Mutating a minibinder against an Algiphilus response regulator

The surface covered by the binder lay on two helical stretches of a response regulator from Algiphilus sp. Both were rich in alanine, whose small side chain lets a partner helix come close. Among the alanines sat a phenylalanine, a leucine and a methionine, while two arginines and a lysine gave the patch a positive charge.

Target sequence, possibly one domain of the full protein: MNAAPPARRSALIVTSEPALLQCLRFIVHGMGLGVSCADNVIAAQAQVAATHPVLVLIDLDALGARGFALCRNLSGMAAASRKPMHQVVLSLRSTAASEAKALAMGAQAVLQKPFDPMALRQQLMRILAET

Starting minibinder, 86 residues: MRDLARRLAKALLTLFREEKSFKKKIAYIFSAMNIMFNMGADEEAYRIDDLVDEAIEAYLRGDYEKAEEALNKIEEILEKFIKSLS

Computed backbone of the complex, before any changes:
Amino acid sequence: MNAAPPARRSALIVTSEPALLQCLRFIVHGMGLGVSCADNVIAAQAQVAATHPVLVLIDLDALGARGFALCRNLSGMAAASRKPMHQVVLSLRSTAASEAKALAMGAQAVLQKPFDPMALRQQLMRILAET
Amino acid sequence: MRDLARRLAKALLTLFREEKSFKKKIAYIFSAMNIMFNMGADEEAYRIDDLVDEAIEAYLRGDYEKAEEALNKIEEILEKFIKSLS
């Protein structure tokens, strides 16, 4: 009887935009990660608690200020669980203020939309390698 | 659940006031904004978010007086929110 393999690492995608969700699911799947999805703050927090993702992708254009507030709360959850978690936020308009907010809340990067899917995959893989 | 929210928001306001790090002040503000969203004070939370942008932009350009003015306005909104929970 062989021992069960270790659980697959997962990523959580937080967006309410279907086209973006499909694109990000494809990228995350290609990285070898399981995929969880949420389209609101409450669902996202529940998914983090249930799946302990190593990566959370947050669509700020869908969430606005709630997205930064979510990032802050998820950082607290990750610290309490002591499980590594990288947060990356996505935005159509990346400004100095939005970047400073995201970093203060615990995000590792703010990535501007639109993006090249292959370049985004490479960037996300670099972020995960820094664990 | 109003009493718990009020006590938590008051503690966060105290931490915000005592904190010397600009970055940590912003983090306390967003923790308080989570309480505001949970209590349905969305408009007030979005006003705070706009003021946070003003504070950060001023801080990055070295205009510390303008950054402090924005932080003072945020403090006033948080005080009013806390009072509304009593």

All structures here were predicted, and every verdict on binding was computed from them rather than measured. The binder met the target with its second and third helices. Each trial was made from, and compared with, the best design so far, called the parent sequence. Mutations always refer to binder residues.

Trial 1 made Y46H in helix 3, where the tyrosine had rested against target A65. Predicted affinity for Y46H was compromised, and the parent sequence stayed. The histidine only grazed A65, which suggested that the smaller, more polar ring covered this alanine less well.

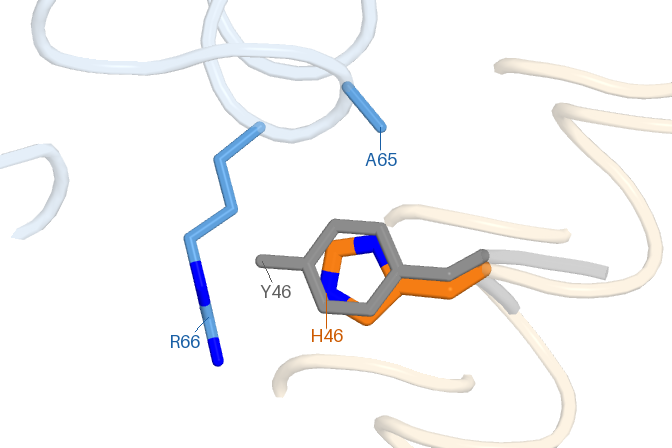
Y46H near target A65 and R66, with the old side chain in gray, the new one in orange and the target's residues in blue. These views use one predicted model apiece and draw its polar contacts as dashes; the discussion ignores those that don't recur across predictions.

Trial 2 made A27G+N34S in helix 2. A27 had lightly touched target R72, A104 and M105, while N34 had lain against target A69 and hydrogen-bonded to its backbone. In this variant, predicted recognition of the target was poorer than in the parent sequence. No reliable bound arrangement emerged. Serine may have been too short for the hydrogen bond, or glycine may have loosened the helix, but the two effects could not be separated.

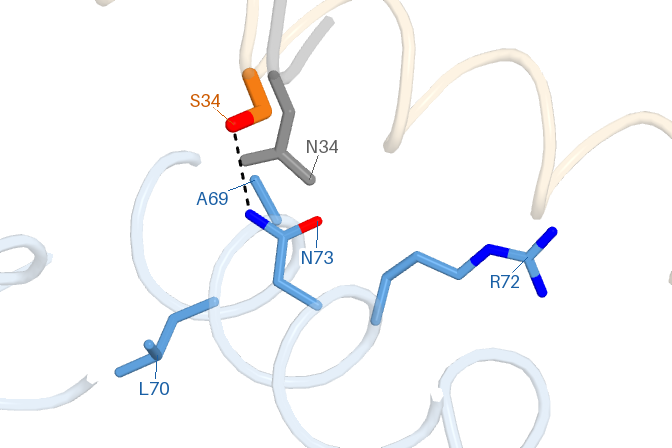
N34S with target A69, L70, R72 and N73.

Trial 3 made K23F+D49W. K23, in helix 2, had leaned on target A104, and D49, in helix 3, had touched target A65 and formed a salt bridge with target K101. Against the parent sequence, the pair was logged as far worse in predicted binding. The binder could not be placed with confidence. Trading a charge pair for a bulky indole was a plausible cause, although K23F may have contributed.

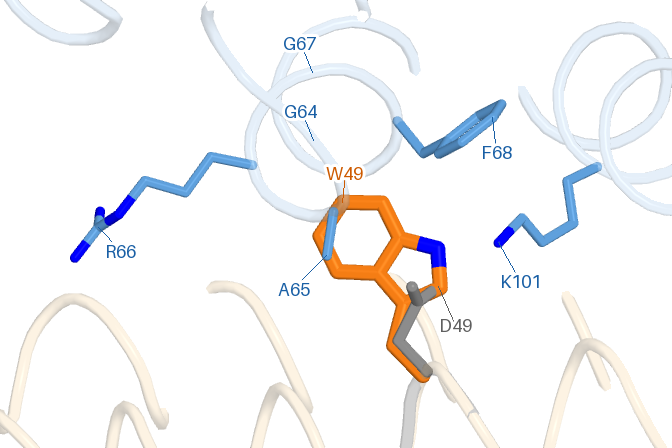
D49W laid onto the parent's pose, among target residues including A65, F68 and K101.

Trial 4 made A27S+N72D. A27 had been just within reach of target R72, A104 and M105, and the binder's own N72, in helix 4, had no lasting contact with the target. With both mutations in place, binding was expected to decrease relative to the parent sequence. S27 hydrogen-bonded to target R72, and binder D72 remained uninvolved. These contacts did not explain the loss, and neither mutation could be singled out.

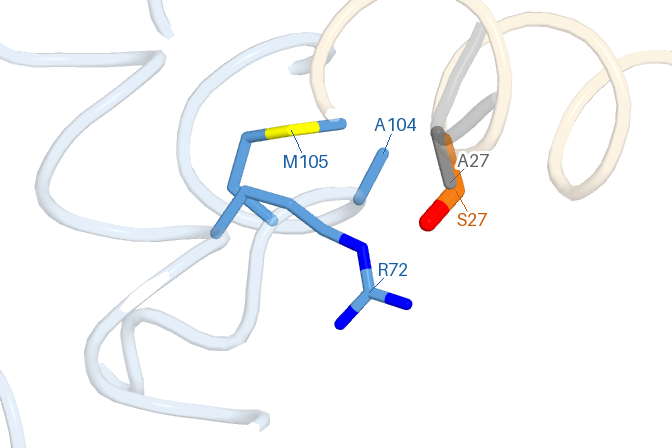
A27S beside target R72, A104 and M105.

Trial 5 made D49L alone, replacing the aspartate that touched target A65 and paired with target K101. By prediction, the mutant should have bound far less avidly than the parent sequence. Its position on the target was uncertain. Leucine branches much as aspartate does but carries no charge, so the missing salt bridge was the likely cost.

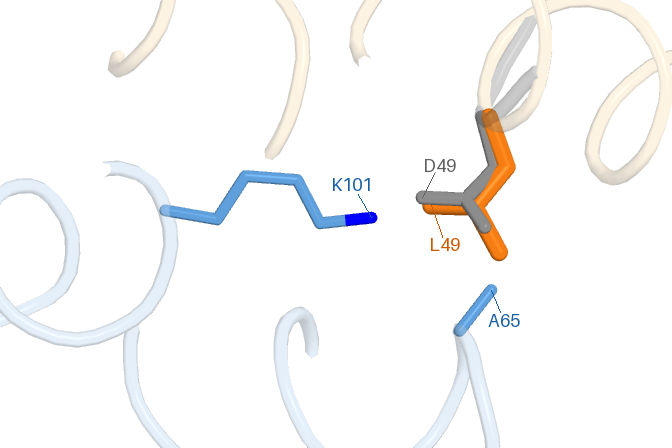
D49L superimposed on the parent's pose, with target A65 and K101.

Trial 6 made I56E in helix 3, where the isoleucine had nestled against target A97, A100 and K101. The modelled association with the target was much weaker than in the parent sequence. No dependable complex was obtained. Despite the nearby lysine, a carboxylate was probably a poor partner for the methyl groups of two alanines.

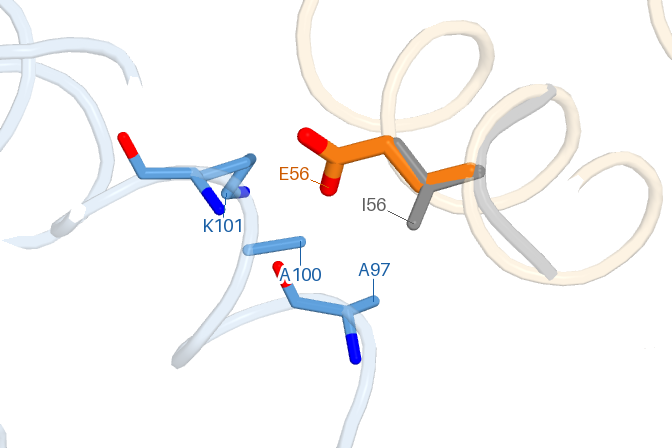
I56E laid onto the parent's pose, with target A97, A100 and K101.

Trial 7 made F30Y in helix 2, whose phenylalanine had spanned both target helices, touching F68, A69, R72, K101 and M105. Predicted affinity for F30Y was improved, and the variant became the parent sequence. The tyrosine kept the same partners. Elsewhere, binder I26 settled against target M105, and binder D53 lost its contact with target A97. The hydroxyl showed no hydrogen bond, so the contacts offered no clear reason beyond a possible small shift in seating.

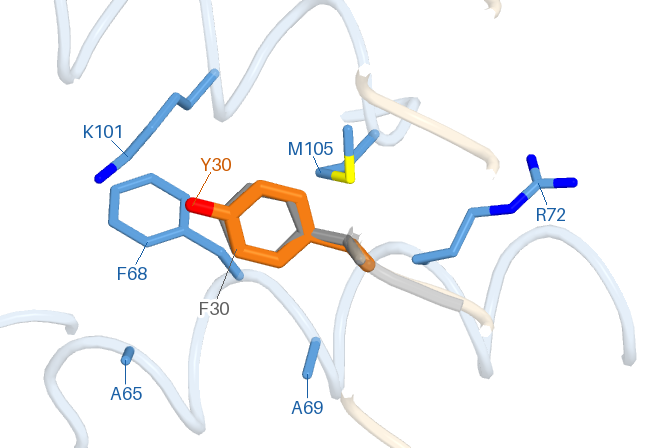
F30Y among target A65, F68, A69, R72, K101 and M105.

Trial 8 made V52E in helix 3, where the valine had pressed against target K101. Computed recognition of the target was far poorer than in the parent sequence. The binder found no well-defined placement. The valine probably covered the hydrocarbon stem of the lysine, and another acid between binder D49 and D53 may have crowded like charges together.

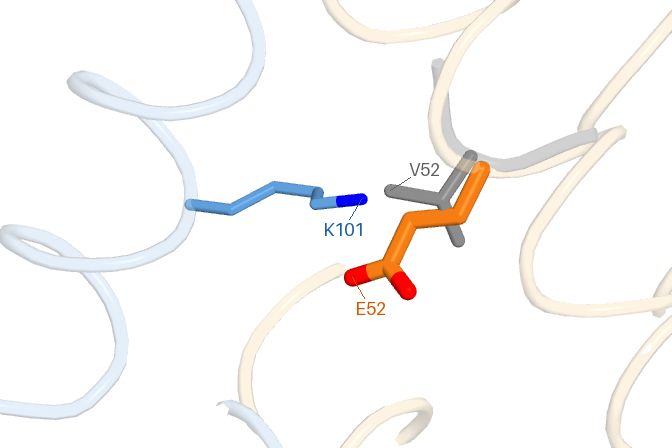
V52E overlaid on the parent's pose, next to target K101.

Trial 9 made F37Y in helix 2, where the ring had lain across target A65, R66 and A69. Set against the parent sequence, its predicted binding was entered as far worse. There was no trustworthy pose to inspect. The added hydroxyl that had suited position 30 may have lacked room or a hydrogen-bonding partner here.

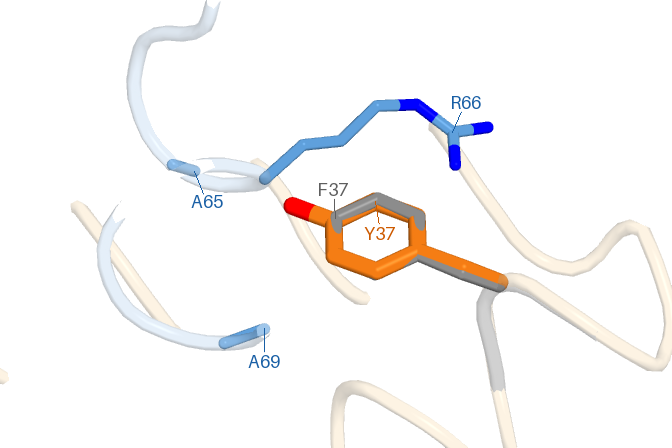
F37Y laid onto the parent's pose, with target A65, R66 and A69.

Trial 10 made D49A, shortening the side chain that met target A65 and bridged to target K101. With alanine there, binding was expected to decrease sharply relative to the parent sequence. The bound arrangement was unresolved. Since a small residue also fared badly, excess bulk seemed unlikely to be the whole problem at this position.

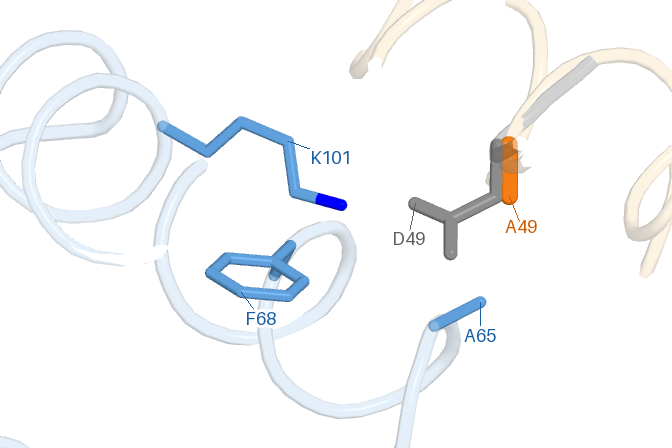
D49A superimposed on the parent's pose, with target A65, F68 and K101.

Trial 11 made F37M, exchanging the ring over target A65, R66 and A69 for a flexible nonpolar chain. The mutant was predicted to bind far less avidly than the parent sequence. It could not be seated reliably. Hydrophobicity alone was apparently insufficient, and the flat face of phenylalanine probably mattered.

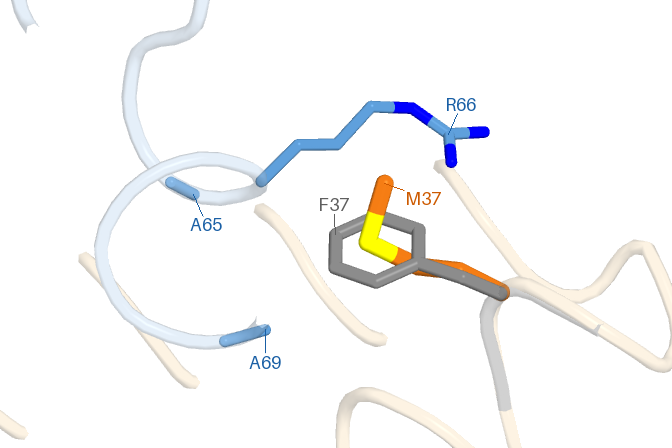
F37M overlaid on the parent's pose, with target A65, R66 and A69.

Trial 12 made D49M, putting a long, neutral side chain where aspartate had contacted target A65 and K101. In this variant, the computed hold on the target was much weaker than in the parent sequence. No convincing complex formed. Methionine can adapt to many spaces, so the result again pointed to the lost carboxylate.

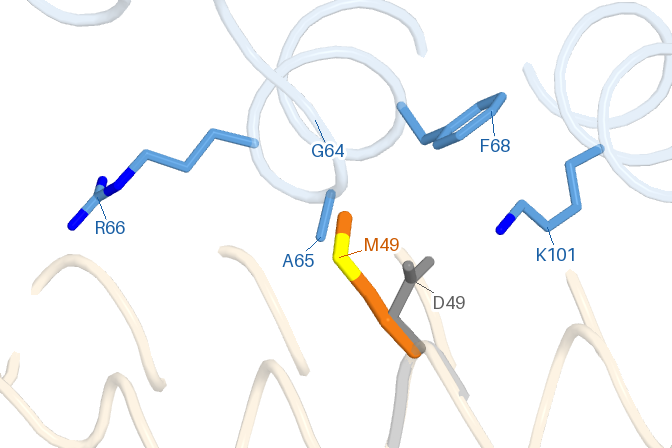
D49M laid onto the parent's pose, near target G64, A65, R66, F68 and K101.

Trial 13 made D49E, keeping the charge that paired with target K101 while adding one methylene beside target A65. Predicted affinity for D49E was severely compromised. This variant also lacked a credible pose. Taken with the other replacements, it suggested that the position needed both the charge and the short reach of aspartate.

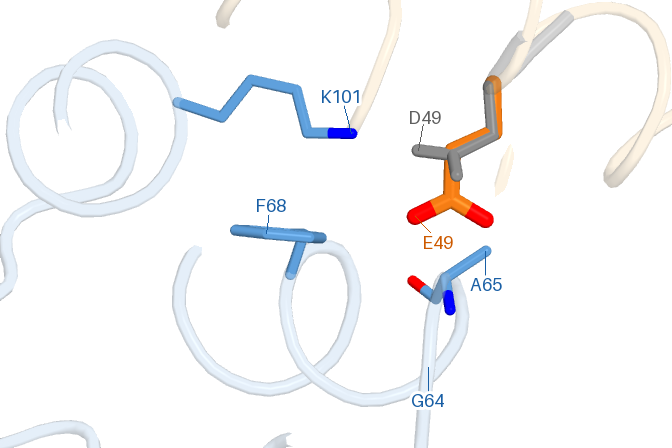
D49E superimposed on the parent's pose, with target G64, A65, F68 and K101.

Trial 14 made Y30L, replacing the ring that touched target F68, A69, R72, K101 and M105. Modelled recognition of the target was far poorer than in the parent sequence. Leucine reached only K101 and M105 of these. Binder K23, I26 and A27 lost their packing against target A104, M105 and R72, respectively, although binder N34 gained a hydrogen bond to target N73. Leucine appeared too small to bridge the two target helices.

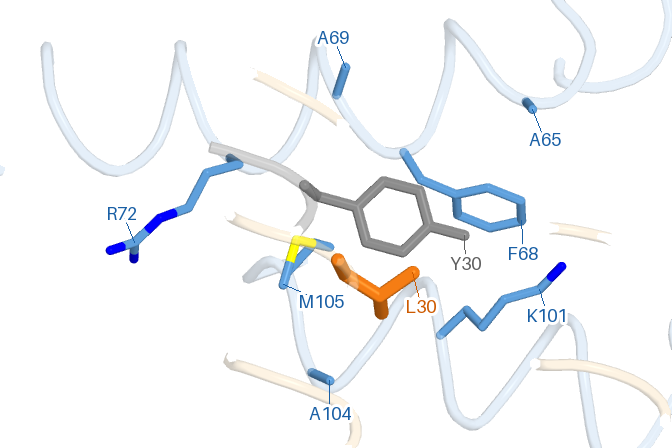
Y30L among target residues including F68, A69, R72, K101 and M105.

Trial 15 made S31D in helix 2, where the serine had hydrogen-bonded to target R72. Against the parent sequence, predicted binding was logged as far better, and S31D was carried forward with F30Y. The aspartate lay against R72 and formed a salt bridge with it, while binder I26 eased away from target M105. Giving the arginine a charged partner in place of a neutral one was the likely source of the gain.

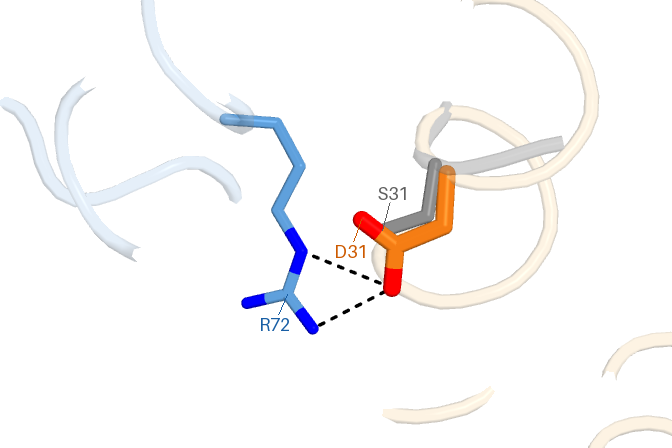
S31D beside target R72.

Trial 16 made I26L+A27W in helix 2. I26 had only brushed target M105, and A27 had rested on target R72. With this pair, binding was expected to increase relative to the parent sequence, and both mutations were kept. W27 stayed against R72 and hydrogen-bonded to the backbone of target A104, while L26 skimmed A104 and M105. Binder D53 regained target A97, and binder L60 lost target A96. The indole, offering both a broad face and a hydrogen-bond donor, plausibly suited this spot, but neither mutation was tested alone.

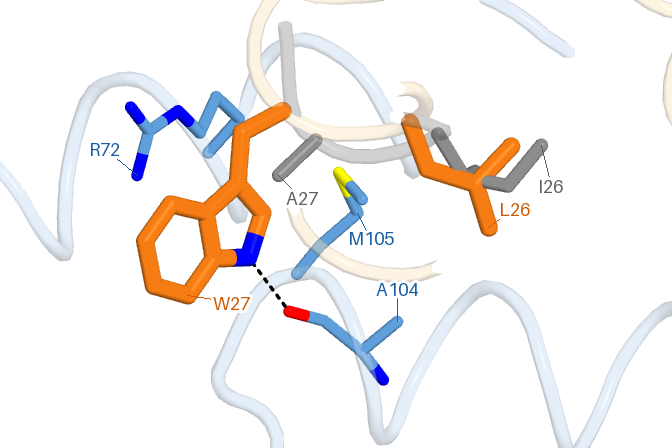
I26L+A27W with target R72, A104 and M105.

Trial 17 made M33V in helix 2, at a methionine with no persistent target contact. The mutant was predicted to bind about as well as the parent sequence, and it was not adopted. The valine just reached target A69, and binder Y30 picked up contact with target K101. Position 33 seemed too peripheral for this exchange to matter.

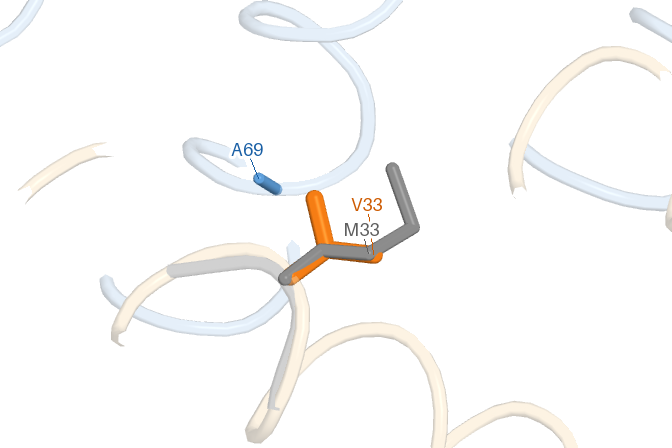
M33V near target A69.

Trial 18 made F37Q, where the phenylalanine now covered target R66 and A69. The predicted attachment to the target was much weaker than in the parent sequence. Glutamine kept R66 but lost A69. As with tyrosine and methionine, the likely lesson was that this site favored a flat, wholly nonpolar ring.

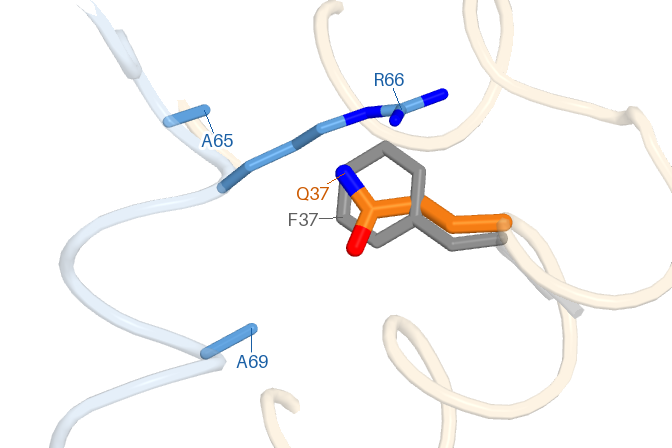
F37Q with target A65, R66 and A69.

Trial 19 made Y30L in the parent sequence that now held L26, W27 and D31, where the tyrosine touched target F68, A69, R72 and M105. Predicted affinity was heavily compromised. Leucine retained only M105. Binder W27 gained packing against target A104 and M105, but binder K23 left A104, and binder N34 lost its hydrogen bond to the backbone of target A69. The newer mutations apparently could not make up for the missing ring.

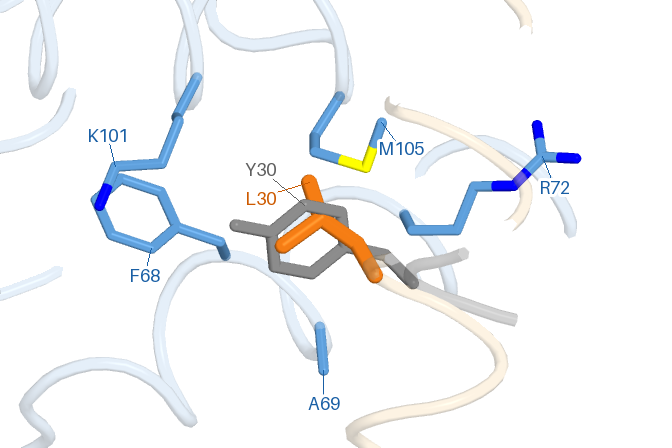
Y30L with target F68, A69, R72, K101 and M105.

The best design overall carried I26L+A27W+F30Y+S31D. Its interface was modelled with confidence, and it was predicted to bind far better than the starting design.

Final sequence: MRDLARRLAKALLTLFREEKSFKKKLWYIYDAMNIMFNMGADEEAYRIDDLVDEAIEAYLRGDYEKAEEALNKIEEILEKFIKSLS

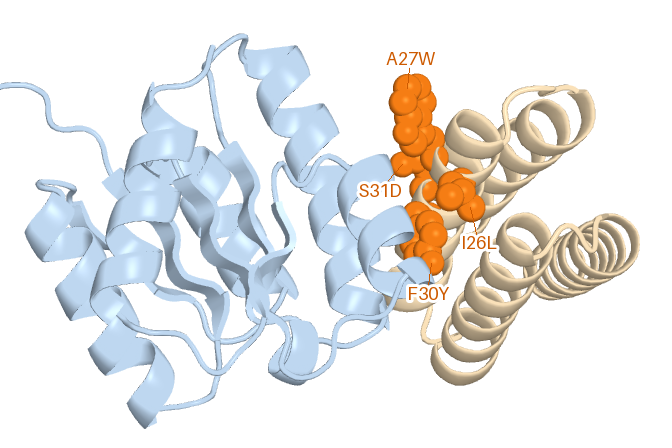
The whole final complex, with the target in pale blue, the binder in pale orange and the side chains that differ from the start as orange spheres.

On binder helix 2, the predictions favored an aromatic ring at position 30 spanning both target helices, with tyrosine ahead of phenylalanine. They also favored aspartate at 31 to pair with target R72, and phenylalanine at 37 over target R66 and A69. Leucine at 26 and tryptophan at 27 helped as a pair. Asparagine at 34 supplied a hydrogen bond to the target backbone, though its worth was never isolated.

On helix 3, they favored keeping the residues around target K101: aspartate at 49 for the salt bridge, with nonpolar valine at 52 and isoleucine at 56 alongside. Tyrosine at 46 was preferred to histidine over target A65. Binder D42 and D53 formed salt bridges with target R66 and K101, respectively, but went untested. The changes to avoid were acids at 52 or 56, leucine at 30, and even close substitutes at 37 or 49. In these models, the positive patch rewarded a short acid aimed at a particular basic residue, while its alanines were best left under closely fitting nonpolar surfaces.